Student: One helix of this target carries an asparagine flanked by leucines, and several binder side chains crowd around it. The target is a DUF5678 domain-containing protein from Cyanophyceae, and the binder is a nanobody.

Target: MSMSEISVEELAGILEKDNQWLADHYDDLIQKYPGKTVAIENGEVVAVGNDYGDVYRPFLKEKRLVMPLVVEVPHPDDRHDGVLLSFR

Starting nanobody: QVQLVESGGGLVQAGGSLRLSCAASGSGFITLLTGWYRQAPGKQRELVAVIANKGNTYYADSVEGRSTISSDNAKNTVYLQLSSLKPEDTAVYYCNAQVLQRGGGTTLEDYWGQGTQVTVSS

Predicted complex (target, then binder):
């Protein structure tokens, strides 16, 4: 039996769920982690770092089927020019 | 709002290759996930490949080893390179983008292109 046999549709579904969590919590991330890069998995921030490489590299060393969602969180001062606004 | 435009389809002989493009245009969005789907006549649409915004890629078994999905973030374009094409790859290929969209609040939205026909002759 192979625990690693996950269809691309199942993988996409996992990514879509994490994307929805990100959309729902993006403003909270800006408040908590301004200017940082965060990794998100299963509705939790599982890593925080200063840039994409620092956050992502440890996960590359793991043999994962699904990589965490890694996002660069804008600094609050920088979001006025085209980043998401809750009340546009 | 976001618009997706597919290109690169056409008629090709079995064993050949094609590169499909999905160009996204618009403002106020961040692309989180782009997927290529295909639908052959009389069949259900199926997911072929996906790329996440970090460049992570995943493929359906039917195309693994014969396809590469990639992105050019400067052009907001995602590519699907298909090689060793078979007649069973004949289908309309669609791109779908899932984006974070600003405006009235932070929302996750899906956009679809109109599709590009790929026909593989024996």
């Amino acid at each position: 039996m192979s625990m690693s046999e996950i269809s691309v549709e199942e993988l996409a579904g996992i990514l879509e769920k994490d994307n929805q969590w990100l959309a729902d919590h993006y403003d909270d991330l800006i408040q908590k982690y301004p200017g940082k890069t965060v990794a998100i998995e299963n509705g939790e921030v599982v890593a925080v770092g200063n840039d994409y490489g620092d956050v992502y590299r440890p996960f590359l060393k793991e043999k994962r089927l699904v990589m965490p969602l890694v996002v660069e969180v804008p600094h609050p001062d920088d979001r006025h020019d085209g980043v998401l606004l809750s009340f546009r | 709002q976001v618009q997706l435009v597919e290109s690169g389809g056409g008629l090709v002989q079995a064993g050949g290759s094609l590169r499909l493009s999905c160009a996204a245009s618009g403002s106020g969005f961040i692309t989180l996930l782009t997927g290529w789907y295909r639908q052959a006549p009389g069949k259900q649409r199926e997911l072929v490949a996906v790329i996440a915004n970090k460049g992570n890629t995943y493929y359906a078994d039917s195309v693994e080893g014969r396809s590469t999905i990639s992105s050019d973030n400067a052009k907001n374009t995602v590519y699907l390179q298909l090689s060793s094409l078979k007649p069973e790859d004949t289908a309309v290929y669609y791109c779908n983008a899932q984006v974070l969209q600003r405006g009235g609040g932070t929302t996750l939205e899906d956009y679809w292109g109109q599709g590009t026909q790929v026909t593989v002759s024996s």

Tutor: Every structure and binding effect here is computed, and none is measured. Numbering runs sequentially along each chain, without an antibody scheme. Changed residues belong to the binder, and their partners to the target. Each mutant faces the incumbent, the best design so far.

Student: Leucine 33 in CDR1 rests against target Leu15 and Glu16, while glutamine 98 in CDR3 touches Glu16 and hydrogen-bonds to Asn19. What about leucine 33 to tyrosine with glutamine 98 to lysine?

Tutor: The mutant ranks far worse, and the model cannot place it reliably. Tyrosine may crowd the helix, or lysine may suit Asn19 poorly.

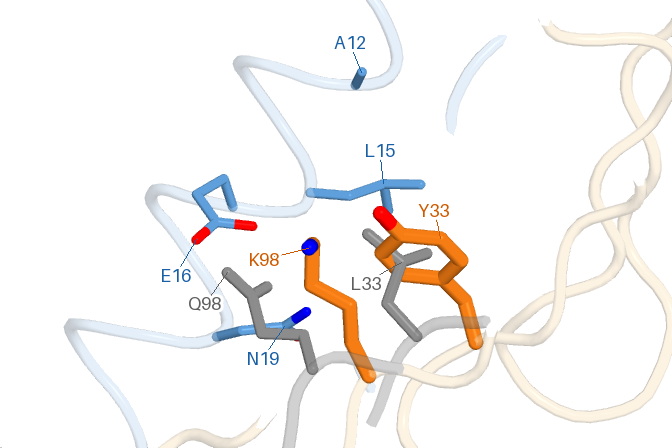
Leucine 33 to tyrosine and glutamine 98 to lysine near target Leu15, Glu16 and Asn19, with old side chains gray, new ones orange and target residues blue. Throughout, dashed lines are the polar contacts of just the one model drawn; only those that persist from model to model count as bonds in the text.

Student: Take isoleucine 30 to leucine, arginine 102 to glycine, glycine 104 to serine and leucine 108 to valine. Ile30 grazes target Tyr26, Arg102 grazes Val83, Gly104 has no regular partner, and Leu108 lies against Asn19 and Gln20.

Tutor: Together they are predicted to diminish binding greatly, leaving the pose uncertain. Valine might fall short of the helix, but no change is isolated.

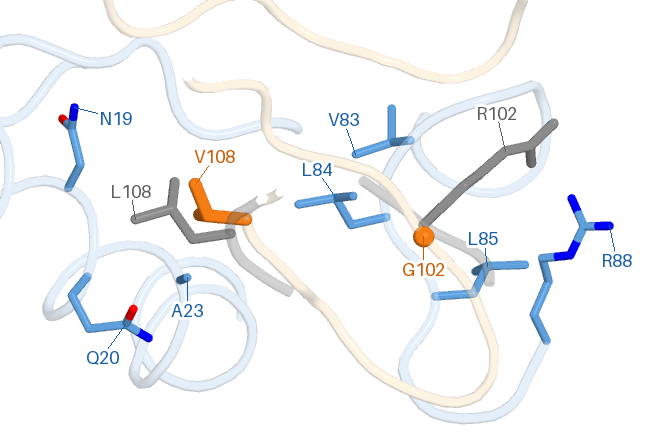
Arginine 102 to glycine and leucine 108 to valine, overlaid near target Asn19, Gln20 and Val83.

Student: And leucine 32 to valine alone? That CDR1 leucine sits against target Asn19 and Leu22.

Tutor: It is a far poorer predicted binder, with no dependable pose. Valine is shorter and branches nearer the backbone, so leucine's reach or shape probably matters.

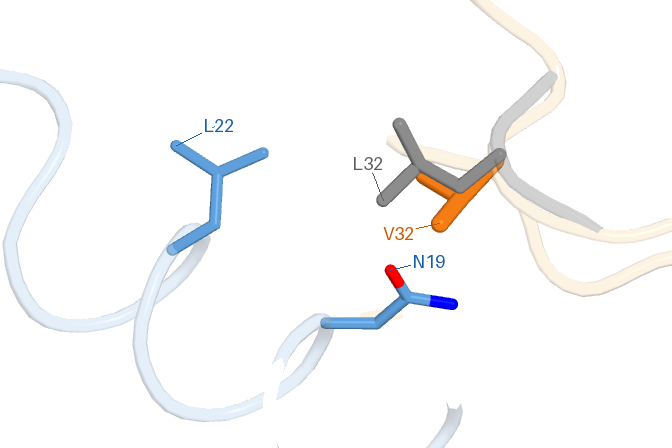
Leucine 32 to valine, overlaid near target Asn19 and Leu22.

Student: What about arginine 102 to lysine, in CDR3, where the arginine only brushes target Val83?

Tutor: It scores below the incumbent, and its placement is unclear. The positive charge survives, and so faint a contact doesn't explain the loss.

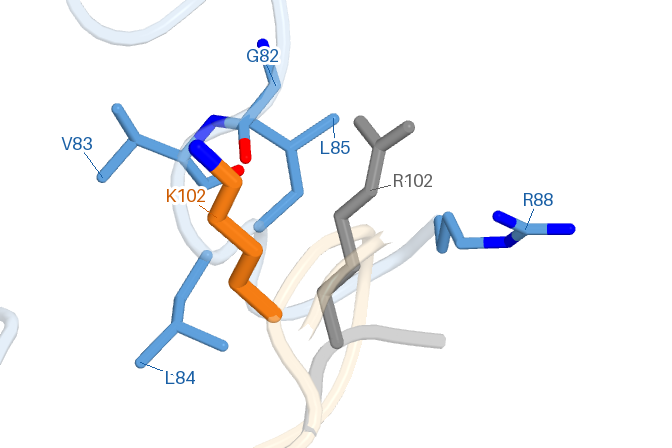
Arginine 102 to lysine, overlaid near target Val83 and Leu84.

Student: Consider leucine 32 to isoleucine, tyrosine 58 to phenylalanine, leucine 100 to phenylalanine and glycine 105 to phenylalanine. Besides Leu32's contacts, Tyr58 in CDR2 covers target Leu11 and Leu15 and hydrogen-bonds to Met67's backbone. Leu100 meets Leu22, Ala23 and Tyr26, and Gly105 has no lasting contact.

Tutor: This mutant is much less likely to bind, by the model, and finds no trustworthy pose. Losing Tyr58's hydroxyl or adding bulk to CDR3 could contribute, as could early branching at 32.

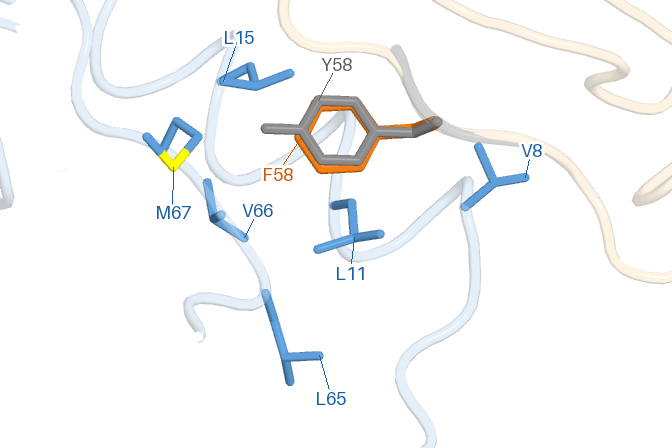
Tyrosine 58 to phenylalanine, overlaid near target Leu11, Leu15 and Met67.

Student: How about asparagine 56 to serine with leucine 100 to isoleucine? The CDR2 asparagine hydrogen-bonds to target Tyr56 and touches Met67, and the leucine lies beside Tyr26.

Tutor: The pair ranks far worse, without a settled pose. Serine may be too short for that bond, or isoleucine may fit the helix badly.

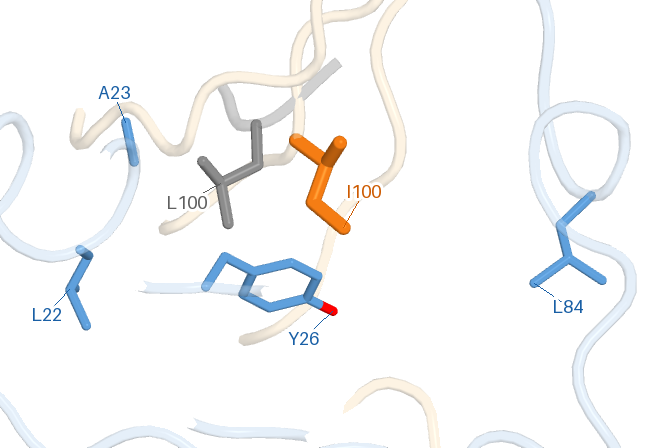
Leucine 100 to isoleucine near target Leu22, Ala23 and Tyr26.

Student: Suppose we combine glycine 28 to alanine, leucine 33 to threonine, glycine 105 to methionine and leucine 108 to phenylalanine. Gly28 skims target Gly82, Gly105 is free, and both leucines line the Asn19 helix.

Tutor: That scores far below the incumbent and cannot be positioned confidently. Disturbing two helix contacts is a plausible cause, as is stiffening the loops.

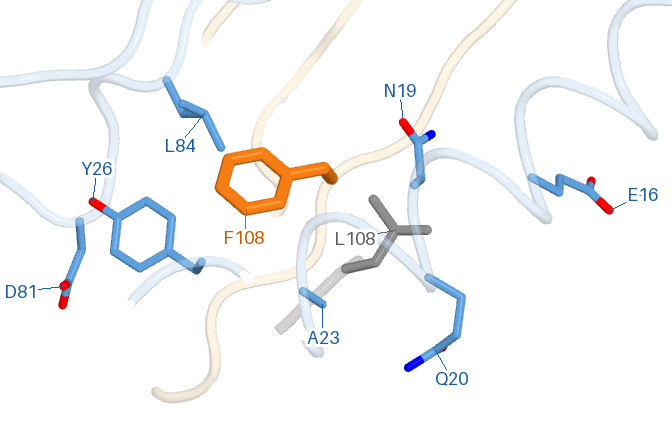
Leucine 108 to phenylalanine near target Asn19, Gln20 and Ala23.

Student: And arginine 102 to proline alone, at that light contact with target Val83?

Tutor: It is predicted to diminish binding sharply, with the pose in doubt. Contacts offer little explanation, though proline restricts the backbone and might reshape CDR3.

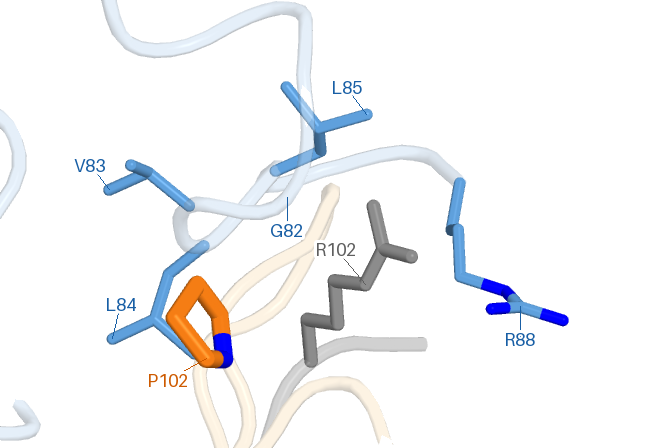
Arginine 102 to proline, overlaid near target Val83 and Leu84.

Student: Take leucine 32 to valine, tyrosine 58 to leucine, arginine 102 to lysine and glycine 105 to asparagine. The first three touch target Leu22, Leu11 and Val83 respectively, among their partners; the glycine has none.

Tutor: The result is a far poorer predicted binder with no reliable placement. Val32 and Lys102 each lost alone, so we learn little about the other changes. The starting design remains the incumbent.

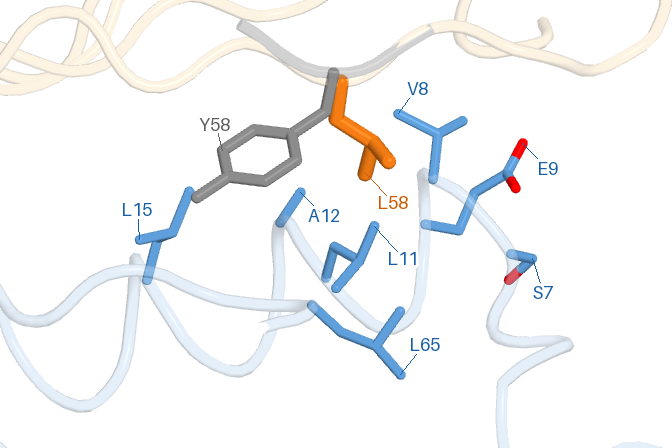
Tyrosine 58 to leucine, overlaid near target Leu11, Leu15 and Leu65.

Student: What about threonine 31 to isoleucine, at a CDR1 position with no consistent target contact?

Tutor: It ranks better and becomes the incumbent. Ile31 packs against target Phe87, and CDR2 gains contacts too: Ala52 with target Leu15, Asn53 with Leu69, and Lys54 with Arg88 through a backbone hydrogen bond. The greasier side chain probably helps secure the target's hydrophobic tail.

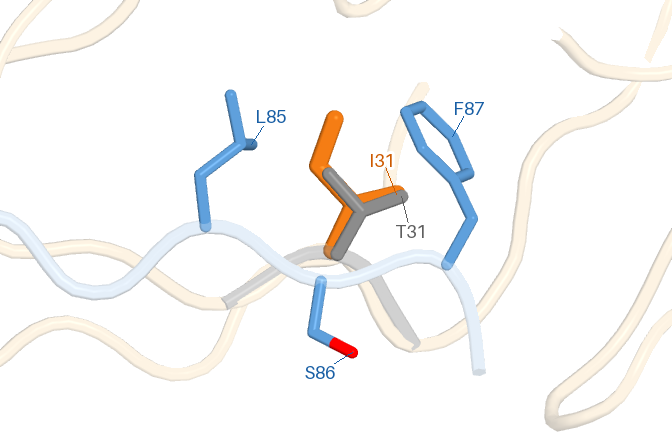
Threonine 31 to isoleucine near target Leu85, Ser86 and Phe87.

Student: Consider glycine 28 to aspartate, leucine 33 to glutamine, lysine 54 to phenylalanine and glutamine 98 to asparagine. Gly28 brushes target Gly82 and Val83, Leu33 meets Leu15 and Glu16, Lys54 touches Tyr52 and the like-charged Arg88, and Gln98 touches Glu16 and bonds to Asn19.

Tutor: They are predicted to boost binding, and all four carry forward. Gln33 keeps target Leu15 while hydrogen-bonding to Glu16 and Asn19. Phe54 lies against Tyr52, Tyr56 and Val70, Asn98 retains the Asn19 bond, and Asp28 grazes His80. Binder Tyr58 shifts its backbone bond from target Met67 to Leu65. Better polar pairing and relief of charge repulsion may both help, though neither is isolated.

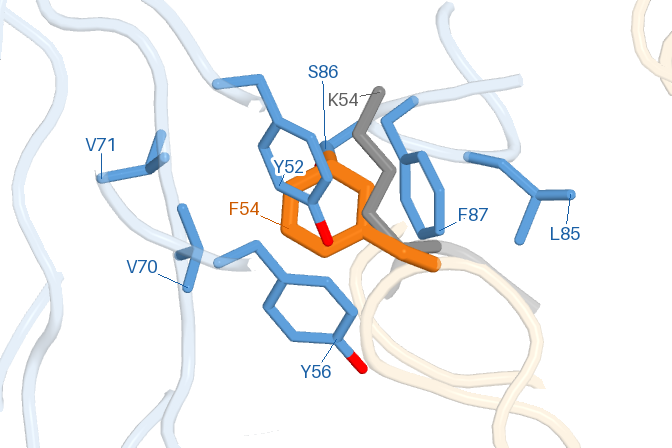
Lysine 54 to phenylalanine near target Tyr52, Tyr56 and Val70.

Student: And threonine 34 to valine with arginine 102 to proline? Thr34 has no stable partner, while Arg102 now rests on target Tyr26.

Tutor: This mutant scores above the incumbent and replaces it. Val34 reaches target Phe87, and Pro102 stays on Tyr26. Trading a hydroxyl for a methyl likely suits Phe87's ring. Proline failed earlier, so either its surroundings now suit it or valine outweighs its cost.

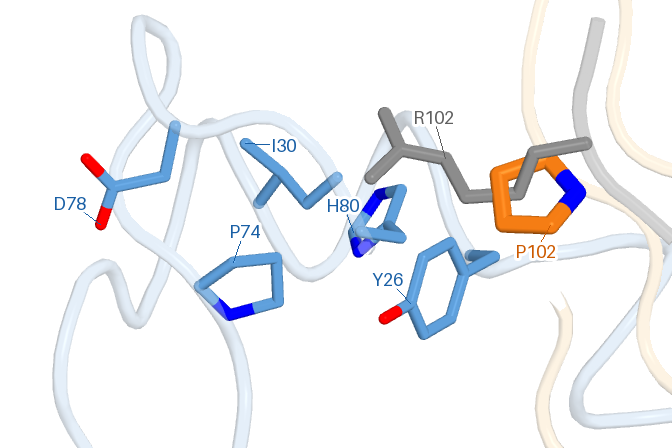
Arginine 102 to proline near target Tyr26 and His80.

Student: Take isoleucine 51 to valine, asparagine 98 to histidine, threonine 106 to tyrosine and leucine 108 to lysine. Ile51 contacts target Phe87, Asn98 bonds to Asn19, Thr106 touches Ala23 and Tyr26 and bonds to Asp27, and Leu108 covers Asn19 and Gln20.

Tutor: By the model, this is far less likely to bind. Lys108 gains a salt bridge to target Glu16, but Gln33 loses its bond there. Val51 lets go of Phe87, His98 only skims Glu16 and Asn19, and Tyr106 touches Tyr26 and Asp27 without hydrogen bonding. Those losses probably outweigh the new charge pair.

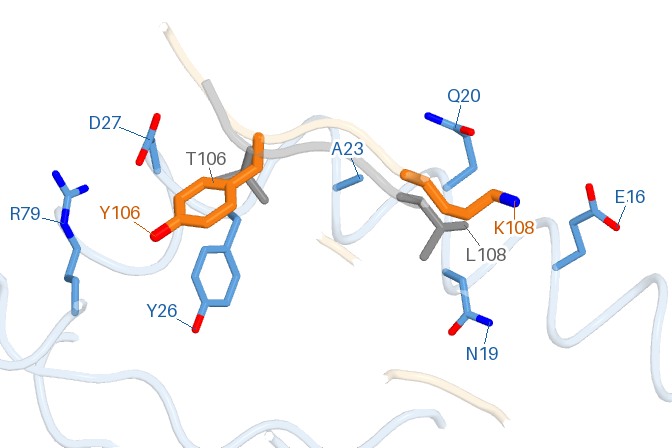
Leucine 108 to lysine and threonine 106 to tyrosine near target Glu16, Tyr26 and Asp27.

Student: How about aspartate 28 to histidine, valine 50 to glutamine, leucine 100 to valine and threonine 106 to histidine? Asp28 now leans on target His80, Val50 grazes Val8, Ala12 and Leu15, and Leu100 and Thr106 share Ala23 and Tyr26.

Tutor: It ranks far worse, with no convincing pose. Glutamine may be too polar for that hydrophobic patch, or the grip around Tyr26 may loosen.

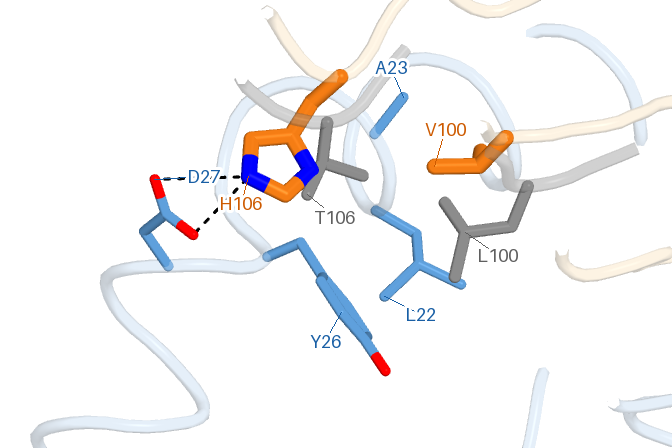
Threonine 106 to histidine and leucine 100 to valine near target Ala23, Tyr26 and Asp27.

Student: And glycine 26 to leucine with valine 50 to tryptophan? The glycine has no regular partner, and the valine lightly touches the target helix around Ala12.

Tutor: Predicted binding diminishes greatly, and the pose is unresolved. Tryptophan may not fit, although CDR1 could also need its flexible glycine.

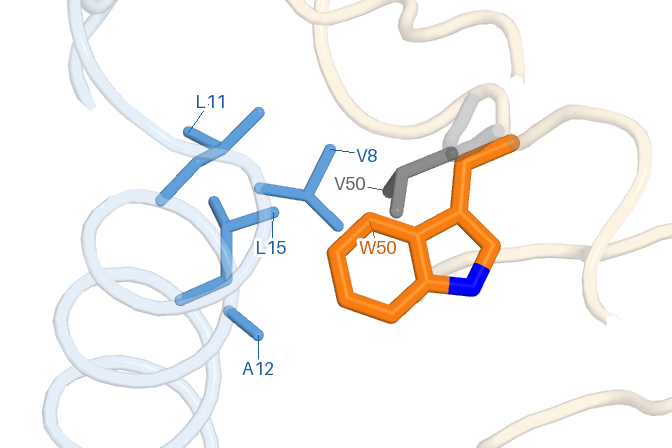
Valine 50 to tryptophan near target Val8, Ala12 and Leu15.

Student: Consider aspartate 28 to serine, glutamine 33 to leucine, valine 34 to threonine and phenylalanine 54 to proline. Their partners include, respectively, target His80; Glu16 and Asn19; Phe87; and Tyr52, Tyr56 and Arg88.

Tutor: The mutant is a poorer predicted binder. Leu33 touches target Leu15 and Glu16 without hydrogen bonds, Thr34 loses Phe87, Pro54 merely brushes Arg88, and Ser28 grazes Gly82. This supports the earlier gains without singling one out.

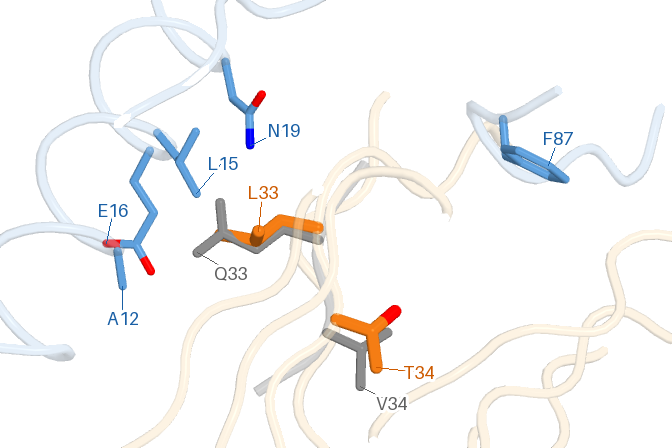
Glutamine 33 to leucine and valine 34 to threonine near target Glu16, Asn19 and Phe87.

Student: What about tyrosine 58 to arginine with threonine 106 to serine? Tyr58 covers target Leu11, Leu15 and Leu65, bonding to Leu65's backbone, and Thr106 touches Ala23 and Tyr26 and bonds to Asp27.

Tutor: It scores about level, so the incumbent stays. Arg58 bonds to target Ile6's backbone and lies along Ile6, Val8 and Leu11, while Ser106 keeps only Tyr26. Binder Val50 also settles against target Val8 and Leu11. Gains may offset losses.

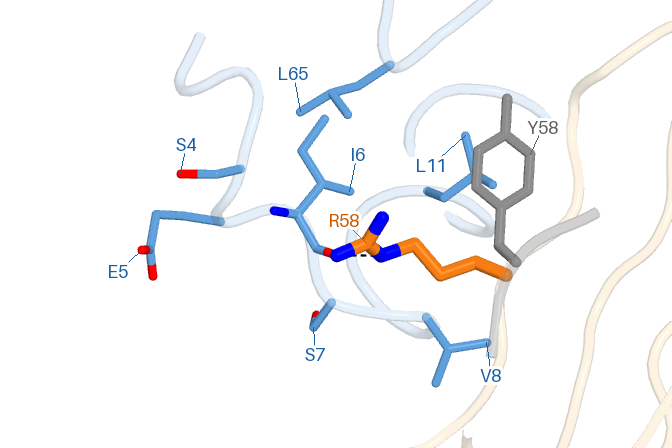
Tyrosine 58 to arginine near target Ile6, Val8 and Leu11.

Student: Which design is best overall, and what does this target want?

Tutor: The incumbent, carrying Asp28, Ile31, Gln33, Val34, Phe54, Asn98 and Pro102, ranks far better than the start and has a confidently modelled interface.

Final nanobody: QVQLVESGGGLVQAGGSLRLSCAASGSDFIILQVGWYRQAPGKQRELVAVIANFGNTYYADSVEGRSTISSDNAKNTVYLQLSSLKPEDTAVYYCNANVLQPGGGTTLEDYWGQGTQVTVSS

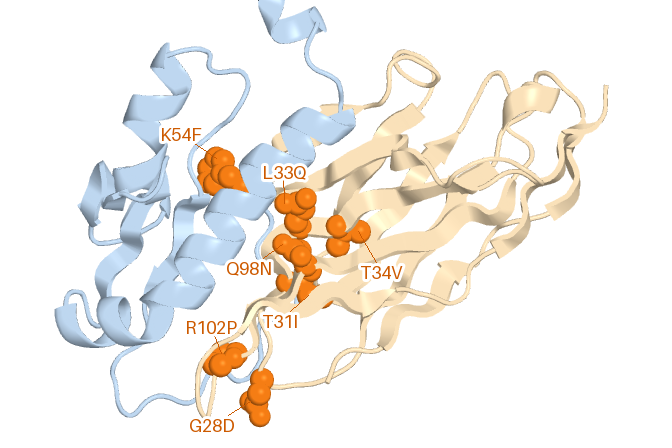
The final complex, with the target pale blue, the binder pale orange and changed side chains as orange spheres.

Tutor: The predictions favor hydrophobic side chains at binder positions 31, 34 and 51 for the target's tail. Ile31 ends up against target Leu84 and Leu85, with backbone bonds to Leu84 and Ser86, while Val34 and Ile51 hold Phe87. Along the helix, they favor leucines at 32, 100 and 108, amides at 33 and 98 around target Asn19, and a small hydroxyl at 106 near Asp27. They also favor an aromatic at 54 beside target Tyr52 and Tyr56, asparagine at 56, and a long side chain at 58 that can bond to the target's backbone.

Single changes argue for Ile31 and against shortening Leu32, and show that position 102 can be sensitive despite little contact. Grouped changes suggest, less firmly, avoiding bulk or polarity at 50, large rings at 33 and in CDR3, and positive charge beside target Arg88.